# Recognizing a strand, an aromatic surface and an acidic helix with one nanobody

A binder pays for every polar group it takes out of water, and it recovers that cost by supplying a well-placed partner. This site on an SCP domain-containing protein from *Streptomyces* poses the problem in several forms: it presents exposed strand backbone, histidines and acidic helix side chains, interspersed with aromatic and aliphatic surface. All structures and binding outcomes described here are computational predictions, and none comes from an assay.

Target sequence: MTADSKLAQLAEDFSEDMSLRQFFDHINPDGDSPWERAESAGILDLGGENIARGQSDAQSVMDSWMNSSGHRANILNCSFKRLGVGAHFGDGGPWWTQDFGY

Starting nanobody: EVQLVESGGGLVQPGGSLRLSCAASGRTLRINYMAWYRQAPGKGRELVAGITSRGRTEYADSVKGRFTISRDNAKNTLYLQMNSLRPEDTAVYYCVARGYYLDDDDSGEITALEYWGQGTLVTVSS

In silico complex, binder last:
């Protein structure tokens, strides 16, 4: 899997949005799914998304995701070729988003 | 769940045109993306063109300006207009749909589900 700057920016923007609007869900308060958010950013090949809240650094969030069968399934998905990770350190956080592309 | 049936393939001379269709049926997830992939003999599958439910399109560099993807949401049908066909366009063309469940699950992960048709053969030969 290859790091992708557009996916990282998408993930960071969503982490910030979760912090600023105080929600924890793949669907934002406007009703946009990850695929609608990705499309607005010019990304048409999003494959999946992991989110987390509260972990203090990237290693601890990665450990938590790898210990969750659903989150781990996204990380180990062989169809995904690109990924981006973003974080936001705000109220109720840190907020973490990991986006996967084909 | 989702069934995809392609049609419109056949034999055509170089420089000719074909229009592929893909009818989607069955109980559906929320489909957010449809595409055409192709597989030439001895090669892997490659993206040809894709289109979102909002009408944003993408194309492989090799087909830009020659192929046009379109979607009729009312008929749940995907099309590929192929013009100026070349021998290297010879392949089995597959219709692909990606969608997801609209579920407010609190688990913090979401993944697209992907469905493939059976394929339709396009042969470009003089």
């Amino acid at each position: 899997m290859t790091a992708d700057s557009k996916l990282a920016q998408l993930a960071e923007d969503f982490s910030e949005d979760m912090s600023l609007r105080q929600f924890f869900d793949h669907i934002n308060p406007d009703g946009d799914s990850p695929w609608e958010r990705a499309e607005s950013a010019g990304i048409l090949d999003l494959g999946g998304e992991n989110i987390a809240r509260g972990q203090s650094d990237a290693q601890s969030v990665m450990d938590s995701w790898m210990n969750s069968s659903g989150h781990r399934a996204n990380i180990l998905n062989c169809s995904f070729k690109r990924l981006g990770v973003g974080a936001h350190f705000g109220d109720g956080g840190p907020w973490w988003t990991q986006d996967f592309g084909y | 769940e989702v069934q995809l049936v392609e049609s419109g393939g056949g034999l055509v001379q170089p420089g000719g045109s074909l229009r592929l269709s893909c009818a989607a049926s069955g109980r559906t997830l929320r489909i957010n993306y449809m595409a055409w992939y192709r597989q030439a003999p001895g090669k892997g599958r490659e993206l040809v063109a894709g289109i979102t439910s909002r009408g944003r399109t993408e194309y492989a560099d090799s087909v830009k300006g020659r192929f046009t993807i379109s979607r009729d949401n009312a008929k749940n049908t995907l099309y590929l207009q192929m013009n100026s066909l070349r021998p290297e366009d010879t392949a089995v063309y597959y219709c692909v749909a990606r969608g997801y469940y609209l579920d407010d699950d609190d688990s913090g992960e979401i993944t697209a589900l992907e469905y493939w048709g059976q394929g339709t053969l396009v042969t470009v030969s003089s």

In the starting model, the binder's CDR3 loop pairs backbone to backbone with a target strand, G108, I110 and A112 meeting target I51, E49 and G47, respectively. Binder N32, Y100, I110 and A112 gather around target W35, while CDR2 lies against target E36, E39 and L44. Every swap below is in the binder, and each variant is made from and compared with the best design so far.

## 1. Y33→I

Y33→I in CDR1 gives a predicted loss. The tyrosine only grazes target L44, yet with isoleucine the model finds no reliable binding arrangement. So slight a contact does not explain the result; the ring may support the binder's own loops.

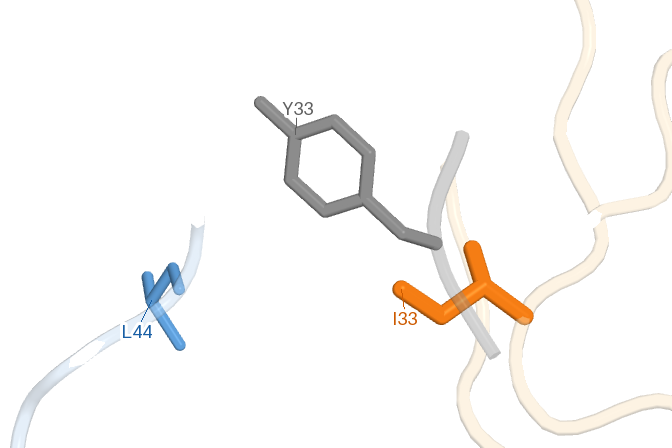
Y33→I beside target L44, with the old side chain gray, the new one orange and target residues blue. Throughout, dashed lines are the polar contacts of just the one model drawn; the text follows the consensus of the predictions, so the two can differ.

## 2. G108→S/T111→A

With G108→S/T111→A in CDR3, the nanobody is more likely to bind, by the model, and both swaps carry forward. S108 keeps glycine's backbone hydrogen bonds to target H26, H71 and I51, while its side chain settles against F24 and I51 and hydrogen-bonds to H71. A111 gives up threonine's hydrogen bond to target N74, and binder S107 loses its backbone bond to H71. Serine's new contacts plausibly outweigh these losses, but neither swap is tested alone.

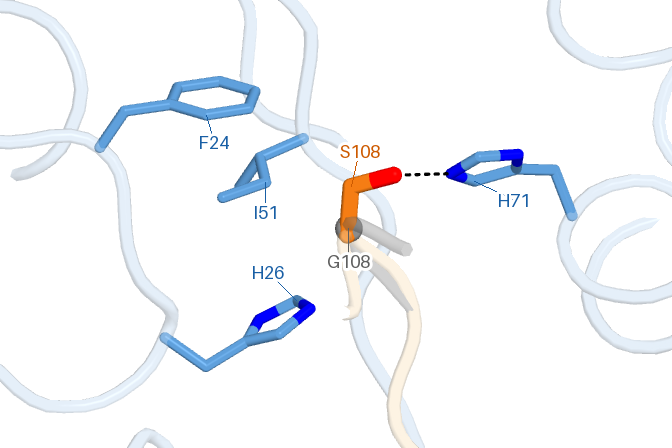
G108→S among target F24, H26, I51 and H71.

## 3. A111→G

A large predicted loss follows A111→G. Alanine lightly brushes target W35, G47, G48 and N74, and without its methyl group the complex becomes uncertain. Glycine may make this stretch too flexible, between two residues that pair with the target's strand.

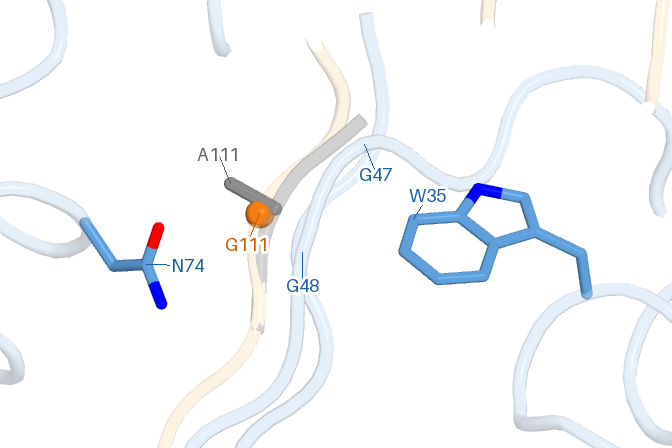
A111→G near target W35, G47, G48 and N74.

## 4. S108→M

S108→M makes binding much less likely, by the model. Serine fits against target F24 and I51 and bonds to H71, whereas the methionine variant cannot be placed reliably. The longer side chain lacks the hydroxyl and probably needs more room than the paired backbones allow.

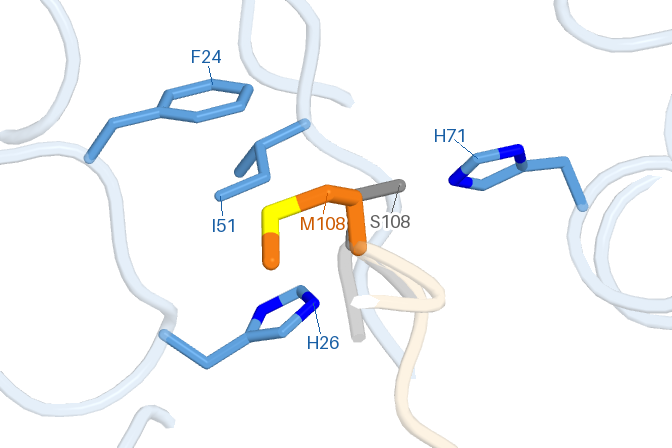
S108→M with target F24, H26, I51 and H71.

## 5. R56→I/R98→K

The pair R56→I/R98→K brings a large predicted loss. Binder R56 in CDR2 rests on target E39 and L44, and R98 in CDR3 on target Y102; afterward, no dependable arrangement emerges. Isoleucine offers a carboxylate no polar partner, and lysine lacks arginine's flat face for meeting a ring. Either could contribute.

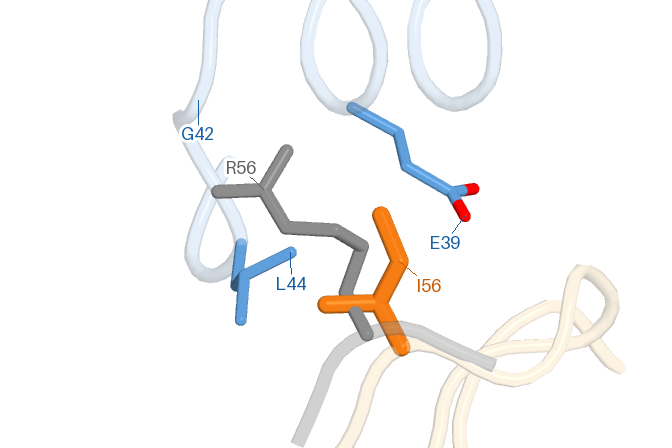
R56→I beside target E39, G42 and L44.

## 6. T52→N

By the model, T52→N in CDR2 leaves the nanobody less likely to bind. Threonine hydrogen-bonds to target E39 and touches L44, while asparagine's contacts remain unresolved. Asparagine can also donate hydrogen bonds, so threonine's reach and shape seem to matter beyond polarity alone.

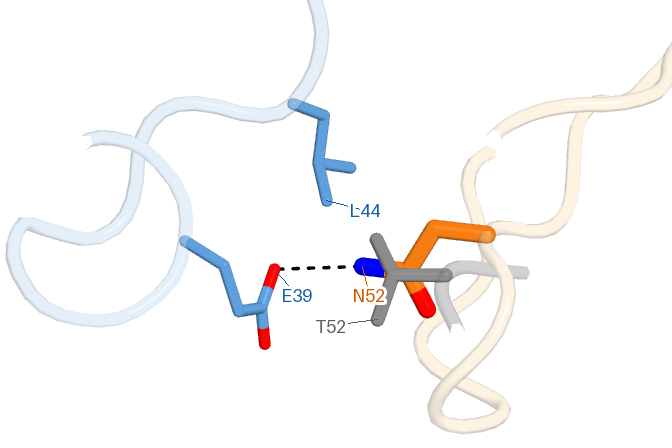
T52→N next to target E39 and L44.

## 7. S107→R/S108→L

S107→R/S108→L produces a predicted loss. Binder S107 only skims target H26, but S108 is closely engaged with F24, I51 and H71. With both enlarged, the model settles on no clear complex. Leucine may crowd the site, as inferred for methionine, though arginine's share is unknown.

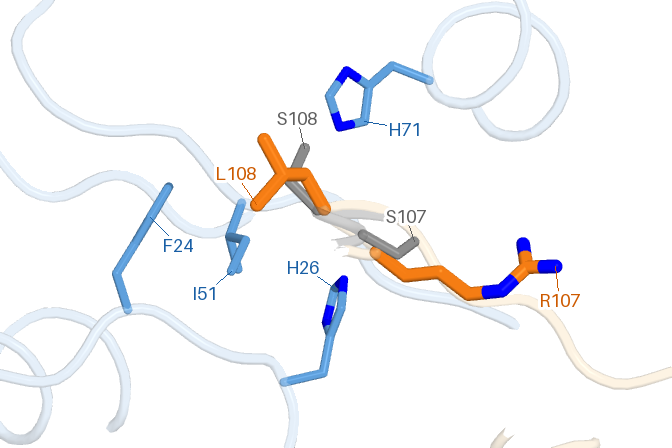
S107→R and S108→L with target F24, H26, I51 and H71.

## 8. S108→W/E109→Q/A111→Q

The predicted loss is large for S108→W/E109→Q/A111→Q. The swaps remove the hydroxyl that bonds to target H71, neutralize a side chain lying on G70 and H71, and add bulk near W35. No trustworthy structure results. The bulky indole is a reasonable suspect, but the effects cannot be separated.

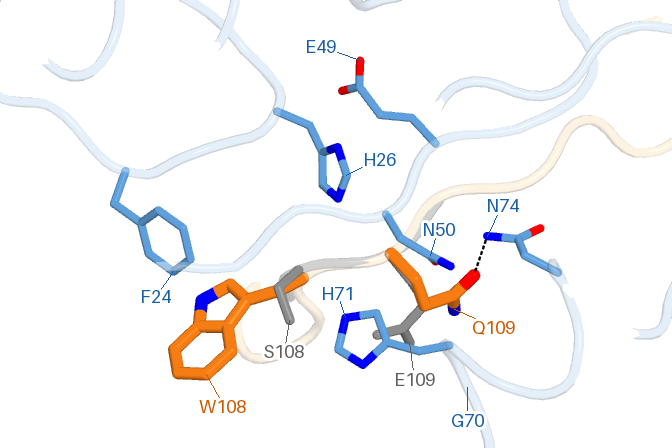
S108→W and E109→Q amid target F24, H26, E49, N50, G70, H71 and N74.

## 9. E58→Q/R98→S/A111→S

The variant E58→Q/R98→S/A111→S is less likely to bind, by the model. Beforehand, binder E58 meets target L44, R98 meets target Y102, and A111 sits lightly by the strand. The new contacts are uncertain. Shortening R98 may forfeit packing on the aromatic ring, although no single swap can be blamed.

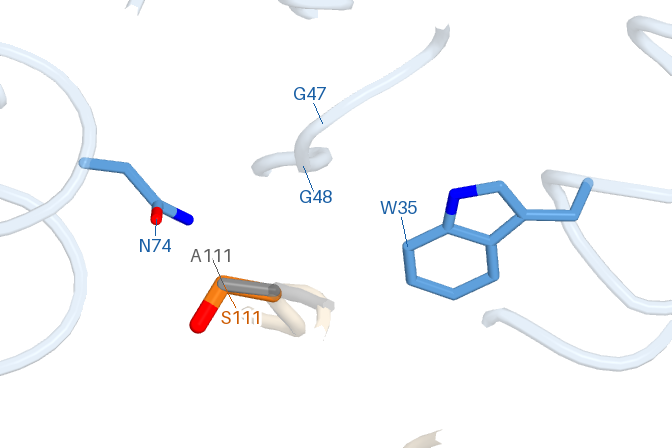
A111→S near target W35, G47, G48 and N74.

## 10. Y33→P/Y100→S/A112→Y

Y33→P/Y100→S/A112→Y causes a large predicted loss. It removes the binder's ring near target L44, strips another from target S33 and W35, and adds one where alanine touches W35 and pairs with G47. The model cannot position this variant with confidence. Lost packing, crowding and backbone strain from proline are all possible causes.

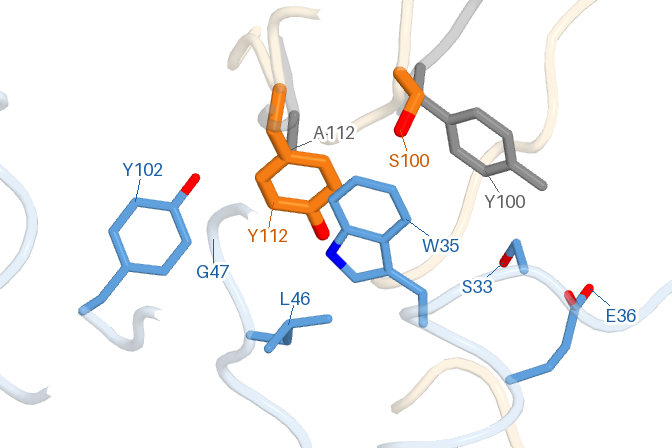
A112→Y and Y100→S, laid onto the earlier design's pose, with target S33, W35, E36, L46, G47 and Y102.

## 11. R56→S/E109→S/A112→T

R56→S/E109→S/A112→T yields a predicted gain and becomes the best design so far. S56 hydrogen-bonds to target E39, which arginine only leaned on. S109 keeps glutamate's contacts with target H26, G70 and H71 while removing a negative charge facing an acidic protein. T112 retains alanine's contacts with target W35 and G47, adding hydrogen bonds to the G47 backbone and to target Y102. Binder Y100 loses its packing against target S33. Short hydroxyl side chains appear to suit these close quarters, but the credit belongs to the set.

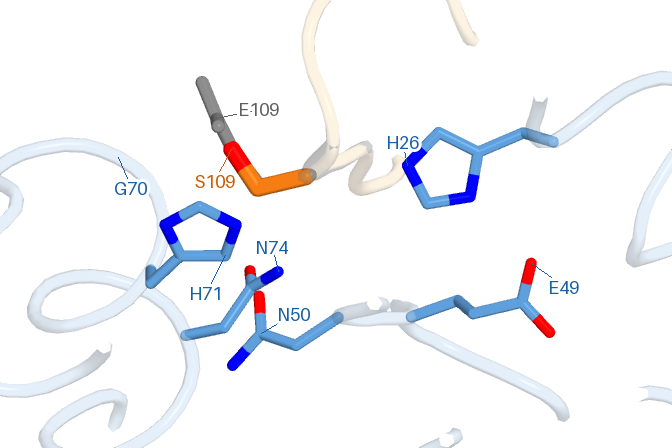
E109→S among target H26, E49, N50, G70, H71 and N74.

## 12. T112→W

T112→W lowers the modelled likelihood of binding. Threonine's contacts with target W35, G47 and Y102 give way to a different binding arrangement, in which tryptophan lies against H26, I27, S33, P34 and E49. Its backbone bonds to target H26, E49 and N74, the last two previously partners of binder I110. This suggests that the loop shifts along the strand to accommodate the indole.

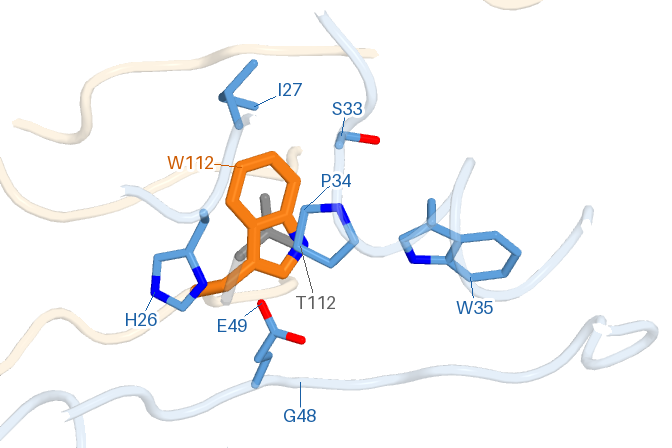
T112→W, with the old binder laid onto the new pose, near target H26, I27, S33, P34, W35, G48 and E49.

## 13. T52→L

With T52→L, the predicted loss is large. Leucine cannot reproduce threonine's hydrogen bond to target E39, and no convincing complex forms in the model. Although target L44 offers a hydrophobic neighbor, extra hydrocarbon probably crowds the carboxylate and leaves it short of a partner.

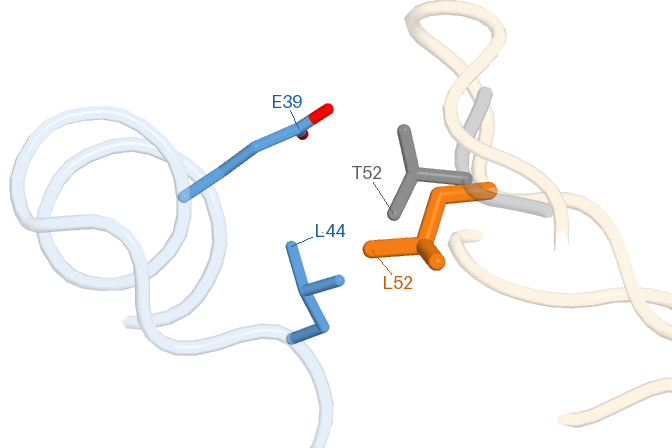
T52→L next to target E39 and L44.

## 14. S107→K/S108→R/T112→V

S107→K/S108→R/T112→V is far less likely to bind, by the model. Long cations replace the serines near target H26 and H71. Valine keeps threonine's shape but lacks the hydroxyl for target G47 and Y102. The resulting geometry is unresolved, and both crowding and lost hydrogen bonds may contribute.

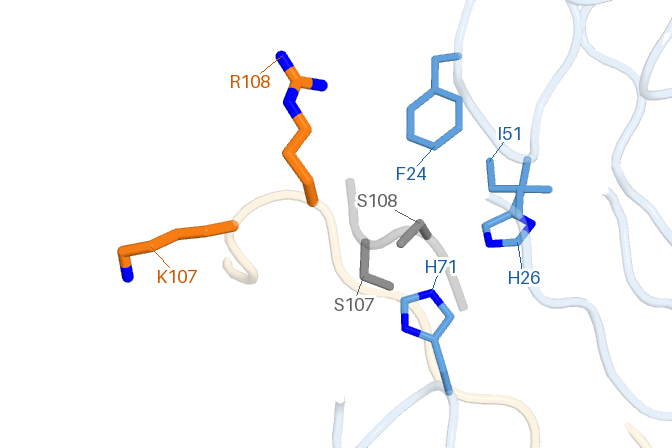
S107→K and S108→R, laid onto the earlier design's pose, with target F24, H26, I51 and H71.

## 15. Y33→D

Y33→D leads to a large predicted loss. Tyrosine's marginal contact with target L44 again fails to explain why the binder's placement becomes uncertain. Aspartate may both remove aromatic support within the binder and bring an unfavorable charge toward an acidic surface.

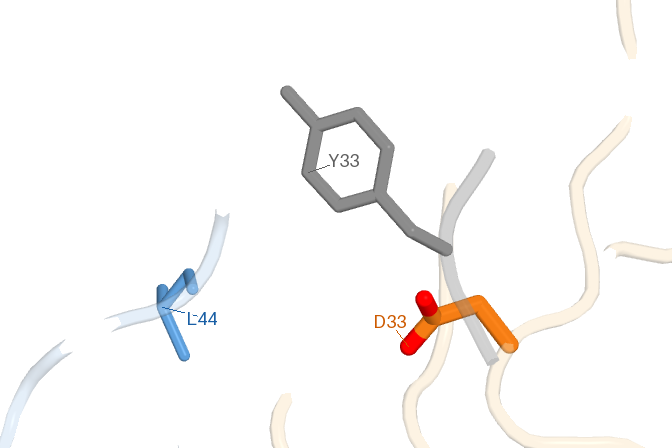
Y33→D beside target L44.

## 16. T52→K/R98→H/S107→H

The model makes binding much less likely after T52→K/R98→H/S107→H. The original residues bond to target E39, rest on Y102 and graze H26, respectively; their replacements have no dependable contacts. Lysine might attract E39, but it may be too long for threonine's place. The histidines prevent a firm attribution.

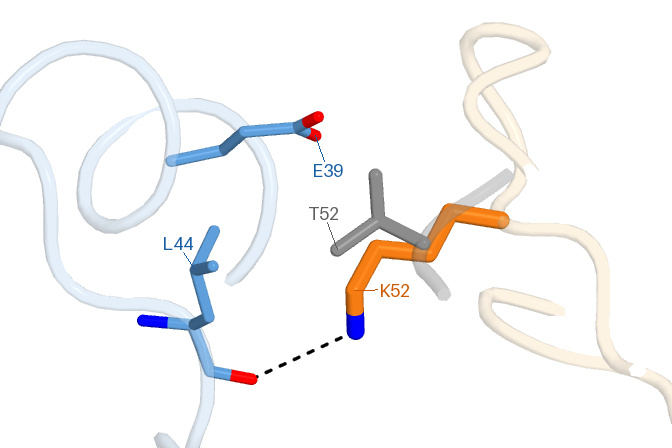
T52→K next to target E39 and L44.

## 17. L113→I

L113→I in CDR3 gives a predicted gain and is kept. Neither residue touches the target consistently, so contacts do not account for the result. Isoleucine's β-branching favors an extended backbone and may steady the neighboring segment that pairs with the target's strand.

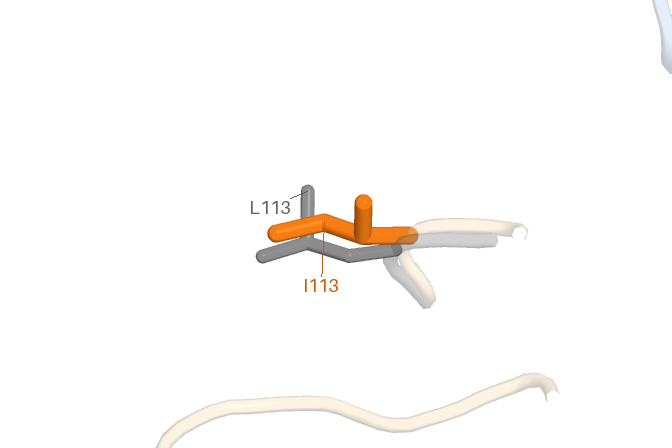
L113→I, with no target residue near enough to be drawn.

## 18. S108→P

A predicted loss accompanies S108→P. Proline preserves the backbone bonds to target H26, H71 and I51 and nestles against F24, I51 and H71, but serine's side-chain hydrogen bond to H71 disappears. With so much else retained, the comparison points to the hydroxyl, although proline's rigidity could also matter.

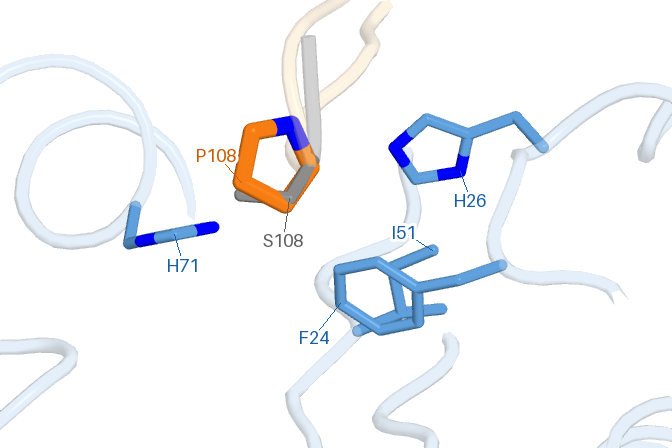
S108→P among target F24, H26, I51 and H71.

## 19. N32→P

N32→P in CDR1 makes the nanobody far more likely to bind, by the model, and is retained. Both residues lie against target W35. Elsewhere, binder T112 gains a backbone hydrogen bond to target Y102, while binder T52 and S56 lose contact with target L44, and binder E114 with target Y102. Proline's ring is a good partner for an indole and may also stiffen CDR1, though the contacts alone do not explain so large a gain.

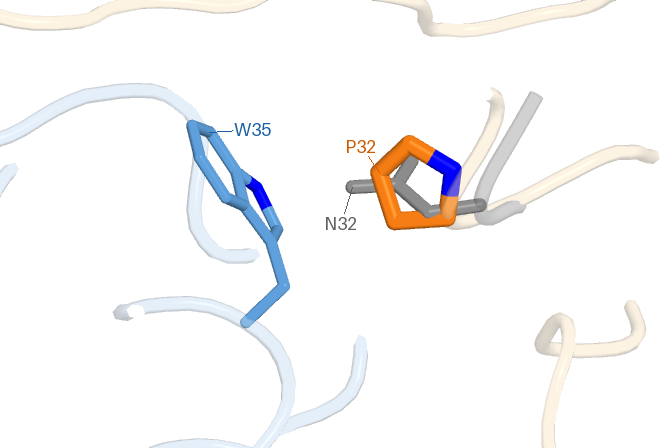
N32→P against target W35.

## What this target wants from a binder

The best design overall carries N32→P/R56→S/G108→S/E109→S/T111→A/A112→T/L113→I. Its interface is confidently modelled, and it is predicted to be far more likely to bind than the starting nanobody.

Final sequence: EVQLVESGGGLVQPGGSLRLSCAASGRTLRIPYMAWYRQAPGKGRELVAGITSRGSTEYADSVKGRFTISRDNAKNTLYLQMNSLRPEDTAVYYCVARGYYLDDDDSSSIATIEYWGQGTLVTVSS

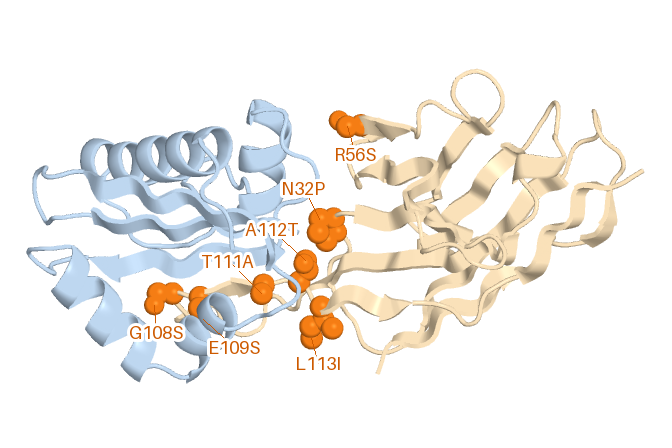
The whole final complex, with the target pale blue, the binder pale orange and side chains that differ from the start as orange spheres.

The predictions favor a CDR3 whose backbone at 108, 110 and 112 pairs with target I51, E49 and G47. Compact side chains suit this stretch: serine at 108 to reach target H71, threonine at 112 for G47 and Y102, and serine and alanine at 109 and 111, all adopted in combined swaps.

Target W35 is best served by a largely nonpolar surround of binder P32, Y100, I110 and T112. Target E39 takes polar partners, with hydrogen bonds from binder T52 and S56 and a salt bridge from R54. Binder E58 and R98 cover target L44 and Y102. Tyrosine at 33 and isoleucine at 113 are favored despite little direct contact.

The predictions argue against bulk at binder 108 or 112, glycine at 111, and replacing Y33 or T52. They favor short hydrogen-bonding groups where the chains run close, held on loops that seem able to keep their shape.